An aspartate, lying on a strand among valines and isoleucines, marks the site studied here on a HigB family toxin, part of a type II toxin-antitoxin system from Cyanophyceae. The binder is a nanobody, and its residues are numbered sequentially along the chain, not by an antibody scheme. Nothing here has been measured: all structures and all effects on binding are computed.

Target: MELIGQYQLRKDAAKYGDTHRTIEAWMRVVEEAEWSNITQVRKTYPSADYVKGRTVFNIKGNSYRLITVIDYSLQIIVYETFLTHAEYDKYQF

Starting nanobody: QVQLQESGGGLVQAGGSLRLSCAASGSISSKAAMGWYRQAPGKQREFVAISLSGYLFYAGSVKGRFTISRDNAKNTVYLQMNSLEPEDTAVYYCNVRRGSRTYWGQGTQVTVSA

At the start, the nanobody's CDR2 loop lies across the target's strands. Leu52 and Ser53 meet the aspartate, Asp71, while Tyr55 rests on target Arg54 and Val69, and Phe57 on Val69 and Val78. In CDR3, Arg97 forms a salt bridge with target Glu2 and touches Ile76. From the framework, Phe47 contacts target Ile4, and Gly60 makes a backbone hydrogen bond to target Gln8. Each new design is built from, and compared with, the best so far, called the working design.

## Design 1: Ser100 to Arg

Following the mutation of Ser100 to Arg in CDR3, the nanobody is predicted to bind more tightly. The serine has no stable contact with the target, whereas the arginine lies against target Gln75. Its longer reach probably explains the gain. Arg100 joins the working design.

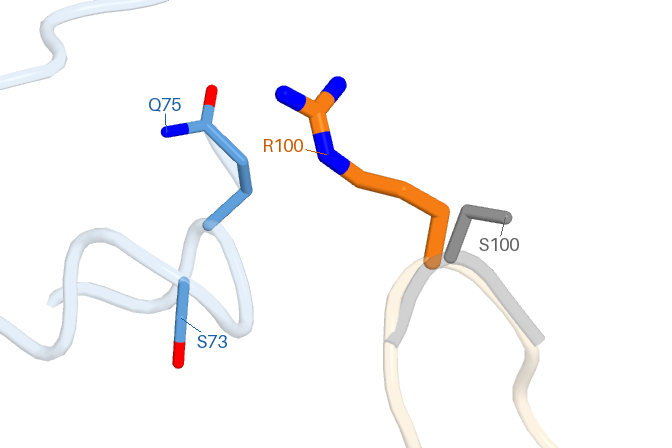
Ser100 to Arg near target Ser73 and Gln75, with the old side chain gray, the new one orange and the target's residues blue. Dashes in these pictures mark polar contacts in a single prediction; a bond that most other predictions lack is treated as absent in the text.

## Design 2: Ile50 to Thr

Changing Ile50 to Thr in CDR2 greatly weakens predicted affinity. The isoleucine only grazes target Ile4, yet with threonine the nanobody cannot be placed reliably on the target. So light a contact does not explain the loss, though a smaller, polar residue may support the surrounding interface less well. Ile50 stays.

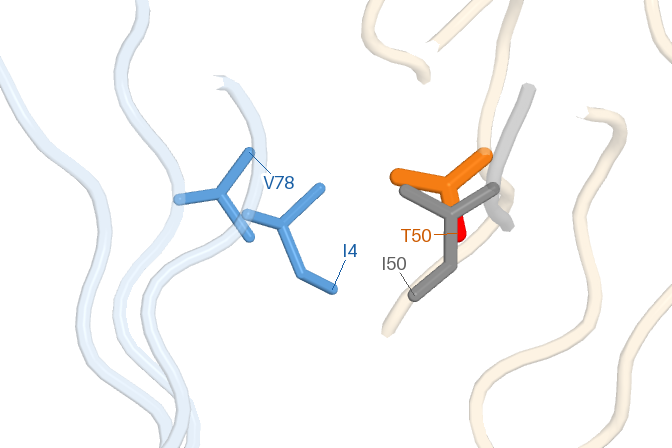
Ile50 to Thr, with target Ile4 and Val78.

## Design 3: Arg98 to Leu

Arg98 to Leu, applied to CDR3, yields a binder predicted to be about equal to the working design. Both side chains merely brush target Leu74, so neither the charge nor its hydrophobic replacement seems to contribute much. The mutation is not kept.

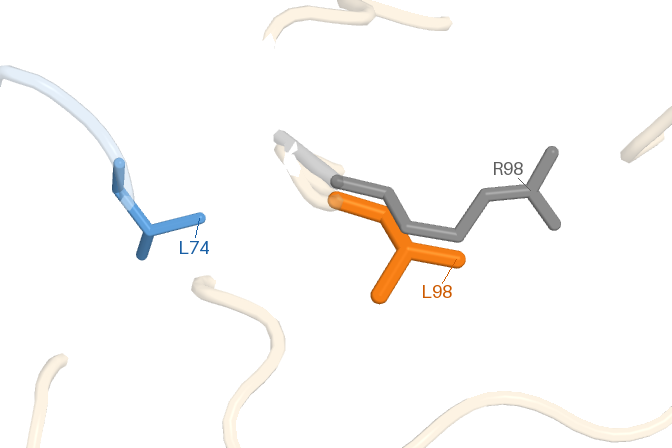
Arg98 to Leu, with target Leu74.

## Design 4: Leu52 to Asn

Leu52 to Asn in CDR2 makes computed binding far weaker. The leucine rests against target Asp71, and without it no convincing complex emerges. An amide might seem a good partner for an aspartate, but target Val69, Ile76 and Val78 lie nearby and probably favor a hydrocarbon side chain. Leu52 remains.

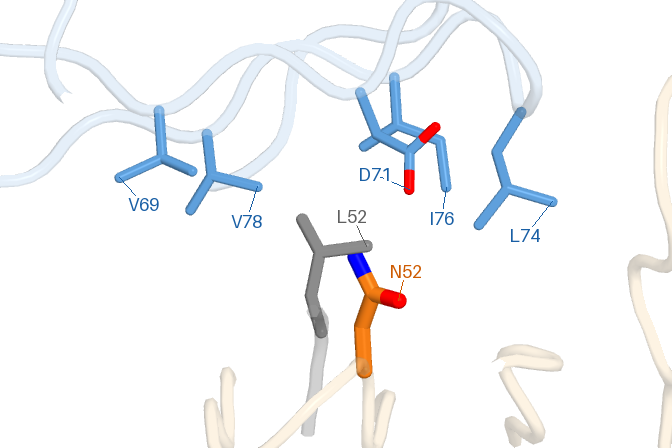
Leu52 to Asn, with target Val69, Asp71, Leu74, Ile76 and Val78.

## Design 5: Gly99 to Ser

With Gly99 changed to Ser in CDR3, the nanobody is expected to bind about as tightly as before. The glycine skims target Ser73 and Leu74, and the serine only Leu74. Nanobody Arg97 gains some packing against target Glu2, already its salt bridge partner, to no evident benefit. The working design keeps Gly99.

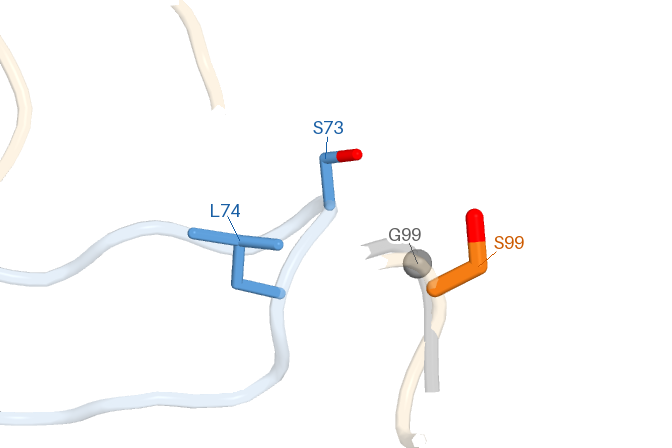
Gly99 to Ser, with target Ser73 and Leu74.

## Design 6: Tyr55 to Phe

Replacing Tyr55 with Phe in CDR2 improves predicted affinity. The ring keeps its contacts with target Arg54 and Val69 and now also meets target Gly53. The tyrosine hydroxyl has no apparent hydrogen bond to the target, so removing it may let the ring settle closer at little cost.

Phe55 is carried forward. In this new working design, Leu52 also reaches target Val78 and Phe57 reaches target Glu80, while Arg100 no longer holds steadily to the target.

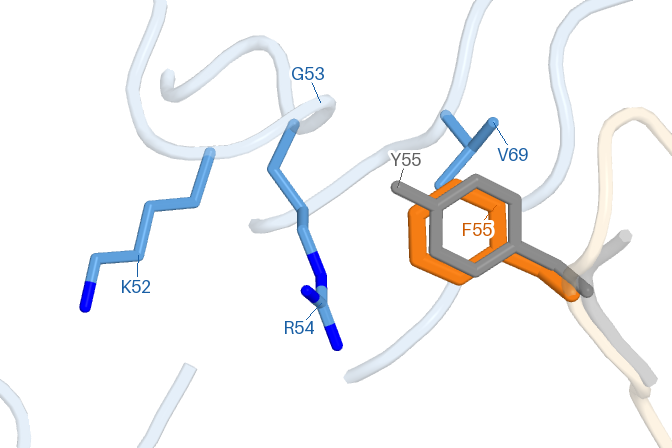
Tyr55 to Phe, with target Lys52, Gly53, Arg54 and Val69.

## Design 7: Leu52 to Asn, with Phe55 in place

Leu52 to Asn, applied to the updated working design, yields a far looser binder in the prediction. The leucine here spans target Asp71 and Val78, and the asparagine again leaves the binding position uncertain. Phe55 does not compensate, which supports the idea that position 52 needs to be nonpolar. The mutation is discarded.

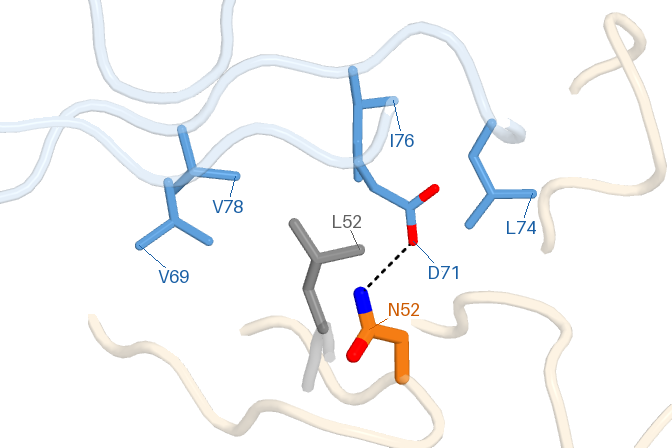
Leu52 to Asn in the Phe55 design, with target Val69, Asp71, Leu74, Ile76 and Val78.

## Design 8: Leu52 to Arg and Phe57 to Arg

Together, Leu52 to Arg and Phe57 to Arg make predicted binding much weaker. Each original CDR2 residue touches an acidic target residue, Asp71 for Leu52 and Glu80 for Phe57, so arginines look plausible. Both also cover target Val78, however, and the double mutant finds no dependable placement. Burying charge against hydrophobic surface is a likely cost, though the two mutations cannot be judged separately. Neither is kept.

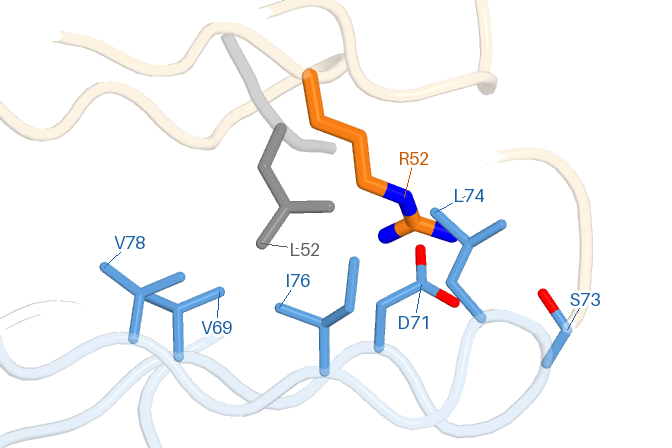
Leu52 to Arg, with the variant laid onto the earlier design's pose, beside target Val69, Asp71, Ser73, Leu74, Ile76 and Val78.

## Design 9: Phe57 to Tyr and Arg100 to Pro

Following Phe57 to Tyr and Arg100 to Pro, the nanobody is predicted to bind much less tightly. The tyrosine holds target Val69 and Val78 but loses Glu80, and nanobody Phe55 comes away from target Gly53, Arg54 and Val69. Neither residue at position 100 has a lasting contact. The new hydroxyl may disturb CDR2, or the proline may reshape CDR3. Both are dropped.

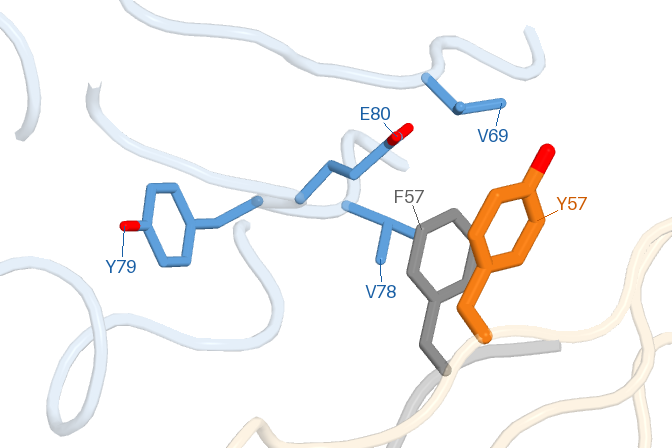
Phe57 to Tyr, with target Val69, Val78, Tyr79 and Glu80.

## Design 10: Ala33 to Gly and Phe57 to Ser

Combining Ala33 to Gly in CDR1 with Phe57 to Ser sharply weakens modelled affinity. Position 33 gives up a faint contact with target Ile76 and keeps one with Leu74. The serine only grazes target Val78 and Tyr79, where the ring covered Val69, Val78 and Glu80. Nanobody Leu52 gains target Ile76, but Ser53 loses its hydrogen bond to Asp71. Lost nonpolar packing may be responsible, as may the glycine's flexibility. The working design is unchanged.

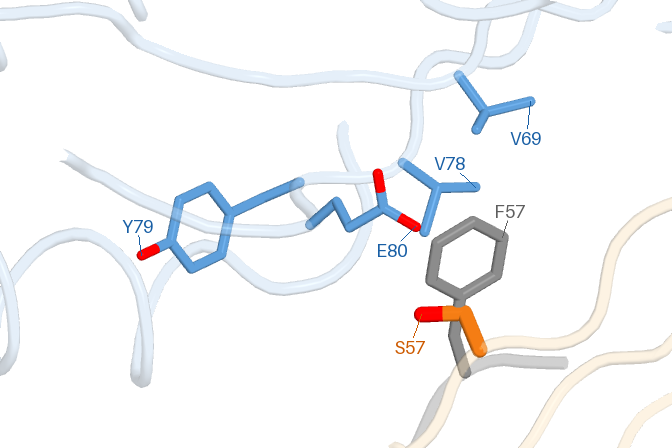
Phe57 to Ser, with target Val69, Val78, Tyr79 and Glu80.

## Design 11: Ser53 to Trp and Gly99 to Pro

Ser53 to Trp and Gly99 to Pro, applied together, yield a binder computed to be roughly equivalent to the working design. Like the serine, the tryptophan hydrogen bonds to target Asp71, and it also leans on that residue and Val69. Nanobody Pro99 and Arg97 both press against target Leu74. The added contacts bring no clear predicted gain, and neither mutation is retained.

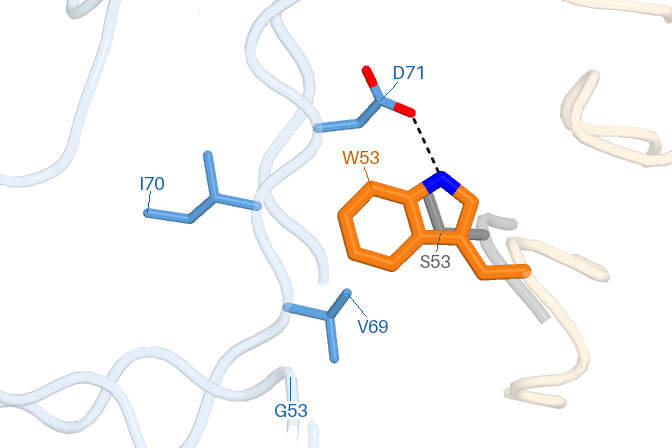
Ser53 to Trp, with target Gly53, Val69, Ile70 and Asp71.

## Design 12: Phe57 to Ala

Phe57 to Ala makes predicted binding little different. The nanobody shifts on the target, and the alanine still touches target Val69, Val78 and Glu80. Nanobody Gln44, Phe47 and Leu52 gain contacts with target Tyr7, Val78 and Leu74, respectively, while Phe55 loses target Gly53 and Arg54, and Arg97 loses Ile76. The rearrangement seems to offset the missing ring, so this is no proof that the position is unimportant. Phe57 stays.

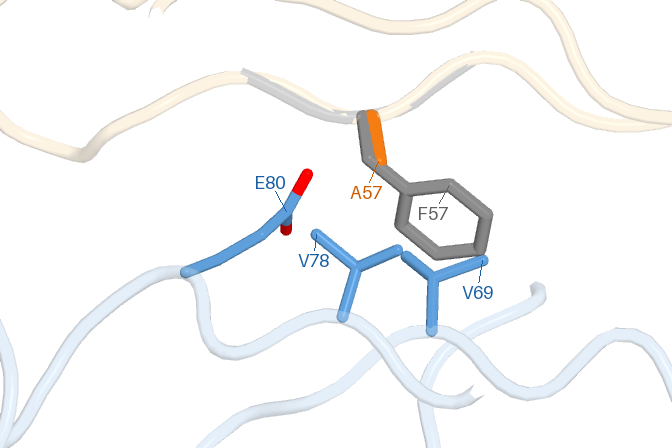
Phe57 to Ala, with the old binder laid onto the new pose, beside target Val69, Val78 and Glu80.

## Design 13: Leu52 to Tyr

With Leu52 changed to Tyr, the nanobody is expected to bind far less tightly. The leucine's fit against target Asp71 and Val78 gives way to a complex that cannot be modelled with confidence. Tyrosine offers ample nonpolar surface, but its rigid, hydroxyl-tipped ring is probably too large or too polar for this spot. It is not adopted.

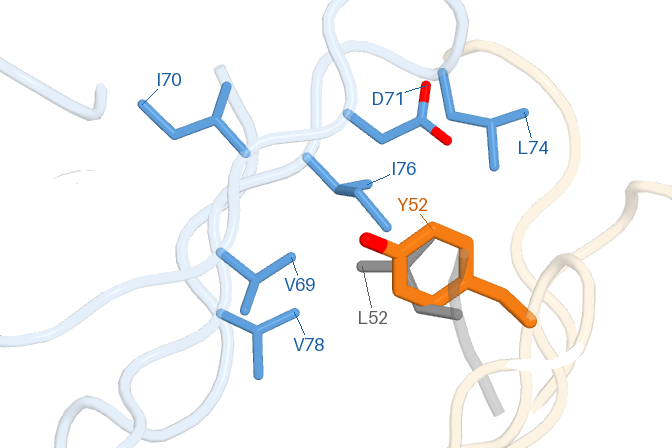
Leu52 to Tyr, with target Val69, Ile70, Asp71, Leu74, Ile76 and Val78.

## Design 14: Leu52 to Ile and Ser53 to Lys

Pairing Leu52 to Ile with Ser53 to Lys improves predicted affinity. The isoleucine keeps target Asp71 and Val78 and adds Ile76, suggesting that its branching suits these strands. The lysine trades the serine's hydrogen bond to Asp71 for one to the backbone of target Ile70. It also lies along Asp71, where its positive charge may help. Nanobody Arg100 regains target Gln75. The credit cannot be divided between the mutations, and both enter the working design.

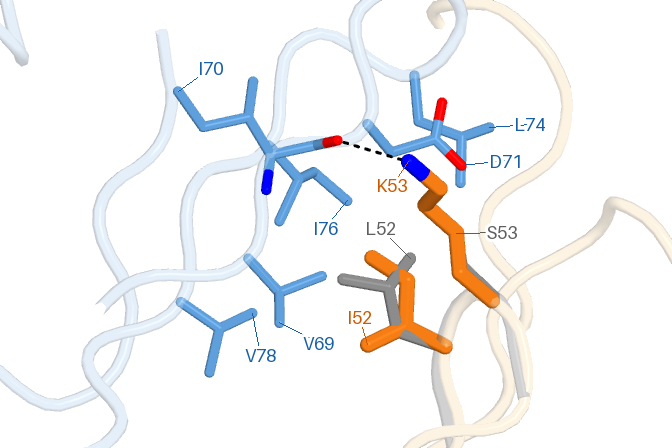
Leu52 to Ile and Ser53 to Lys, with target Val69, Ile70, Asp71, Leu74, Ile76 and Val78.

## Design 15: Phe57 to Leu

Phe57 to Leu, applied to this nanobody, yields a binder predicted to be on a par with the working design. Leucine covers the same target residues, Val69, Val78 and Glu80, and nanobody Ile50 now meets Val78 too. As with alanine, nonpolar contact appears sufficient without an aromatic ring. With no clear gain, Phe57 is retained.

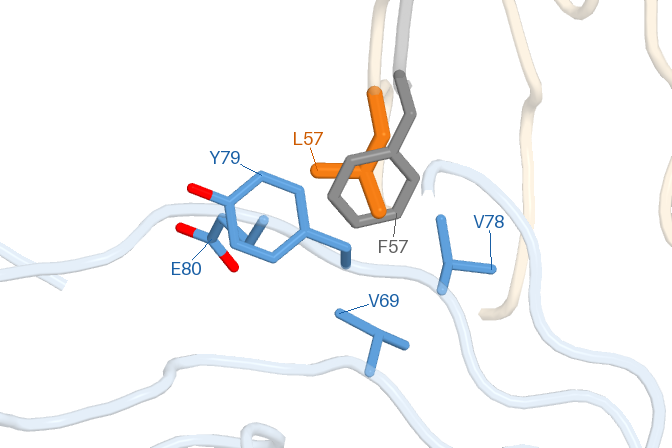
Phe57 to Leu, with target Val69, Val78, Tyr79 and Glu80.

## Design 16: Phe57 to Tyr and Arg97 to Met

Phe57 to Tyr with Arg97 to Met makes computed binding far weaker. The tyrosine keeps target Val78 but exchanges Val69 and Glu80 for Gly5 and Tyr79. The uncharged methionine still touches target Ile76 but cannot form the salt bridge with Glu2. Nanobody Ile52 also loses target Val78. Either the displaced ring or the missing charge could account for the result, and both mutations are set aside.

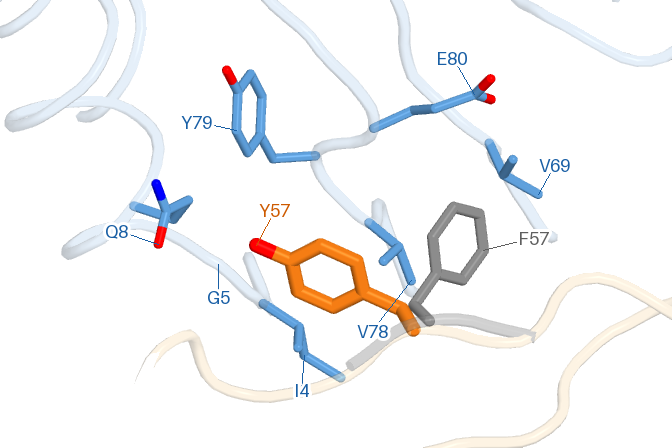
Phe57 to Tyr, with target Ile4, Gly5, Gln8, Val69, Val78, Tyr79 and Glu80.

## Design 17: Lys53 to Phe and Phe55 to Trp

Following Lys53 to Phe and Phe55 to Trp, the nanobody is predicted to bind much more loosely. Phe53 touches target Asp71, but its side chain cannot replace the lysine's hydrogen bond to the Ile70 backbone. Trp55 keeps target Arg54 and Val69 but loses Gly53, and nanobody Ile52 loses Val78. Since tryptophan is tolerated at position 53 in design 11, bulk there is an unlikely sole cause. The lost hydrogen bond or the larger ring at 55 may matter more. Neither mutation is kept.

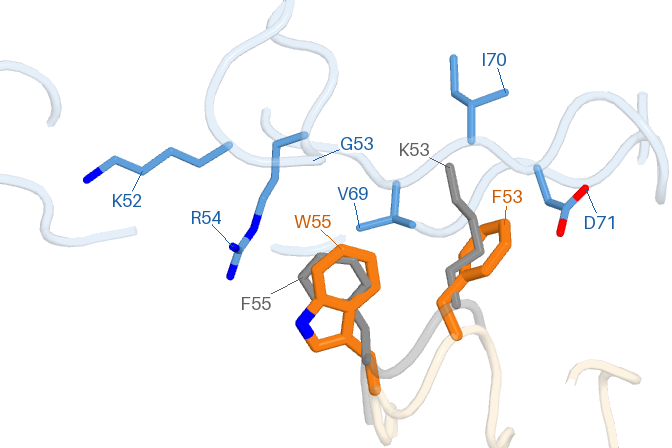
Lys53 to Phe and Phe55 to Trp, with target Lys52, Gly53, Arg54, Val69, Ile70 and Asp71.

## The resulting nanobody

The best overall is design 14, which carries Leu52 to Ile, Ser53 to Lys, Tyr55 to Phe and Ser100 to Arg. Its interface is modelled with confidence, and it is predicted to bind far more tightly than the starting nanobody.

Final nanobody: QVQLQESGGGLVQAGGSLRLSCAASGSISSKAAMGWYRQAPGKQREFVAISIKGFLFYAGSVKGRFTISRDNAKNTVYLQMNSLEPEDTAVYYCNVRRGRRTYWGQGTQVTVSA

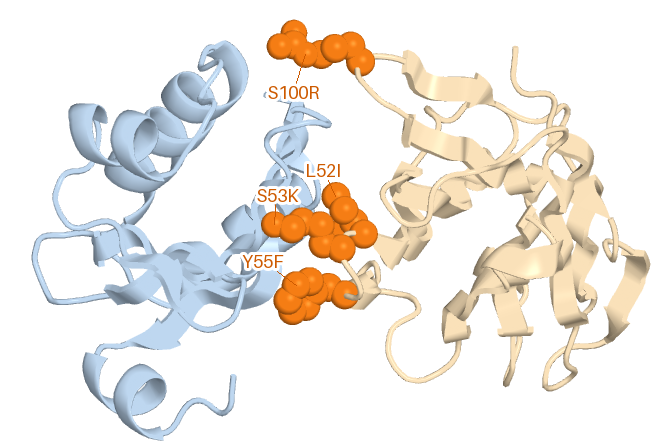
The whole final complex, with the target pale blue, the nanobody pale orange and the side chains that differ from the start as orange spheres.

## What this target wants

The predictions favor a binder that covers target Val69, Ile76 and Val78 with nonpolar side chains, mainly from CDR2. Position 52 is best served by a medium-sized aliphatic residue, isoleucine or leucine. At 55, phenylalanine is preferred to tyrosine against target Gly53, Arg54 and Val69. Position 57 accepts phenylalanine, leucine or, with a shift in pose, alanine. Framework Phe47 covers target Ile4 throughout the starting and final interfaces.

Around this patch, the favored designs place polar contacts. Position 53 appears to want a hydrogen bond donor near target Ile70 and Asp71, with lysine in the best combination. Arg97 pairs with target Glu2, although it is never mutated alone, and Arg100 can reach Gln75. Positions 98 and 99 tolerate the changes tried.

The predictions argue against threonine at 50 and asparagine or tyrosine at 52. Arginine at 52, polar or charged residues at 57, methionine at 97 and the Phe53 and Trp55 pair also warrant caution, though each appears only in double mutants. Above all, a nearby target aspartate or glutamate is not reason enough to make a binder position polar when that position also covers hydrophobic surface.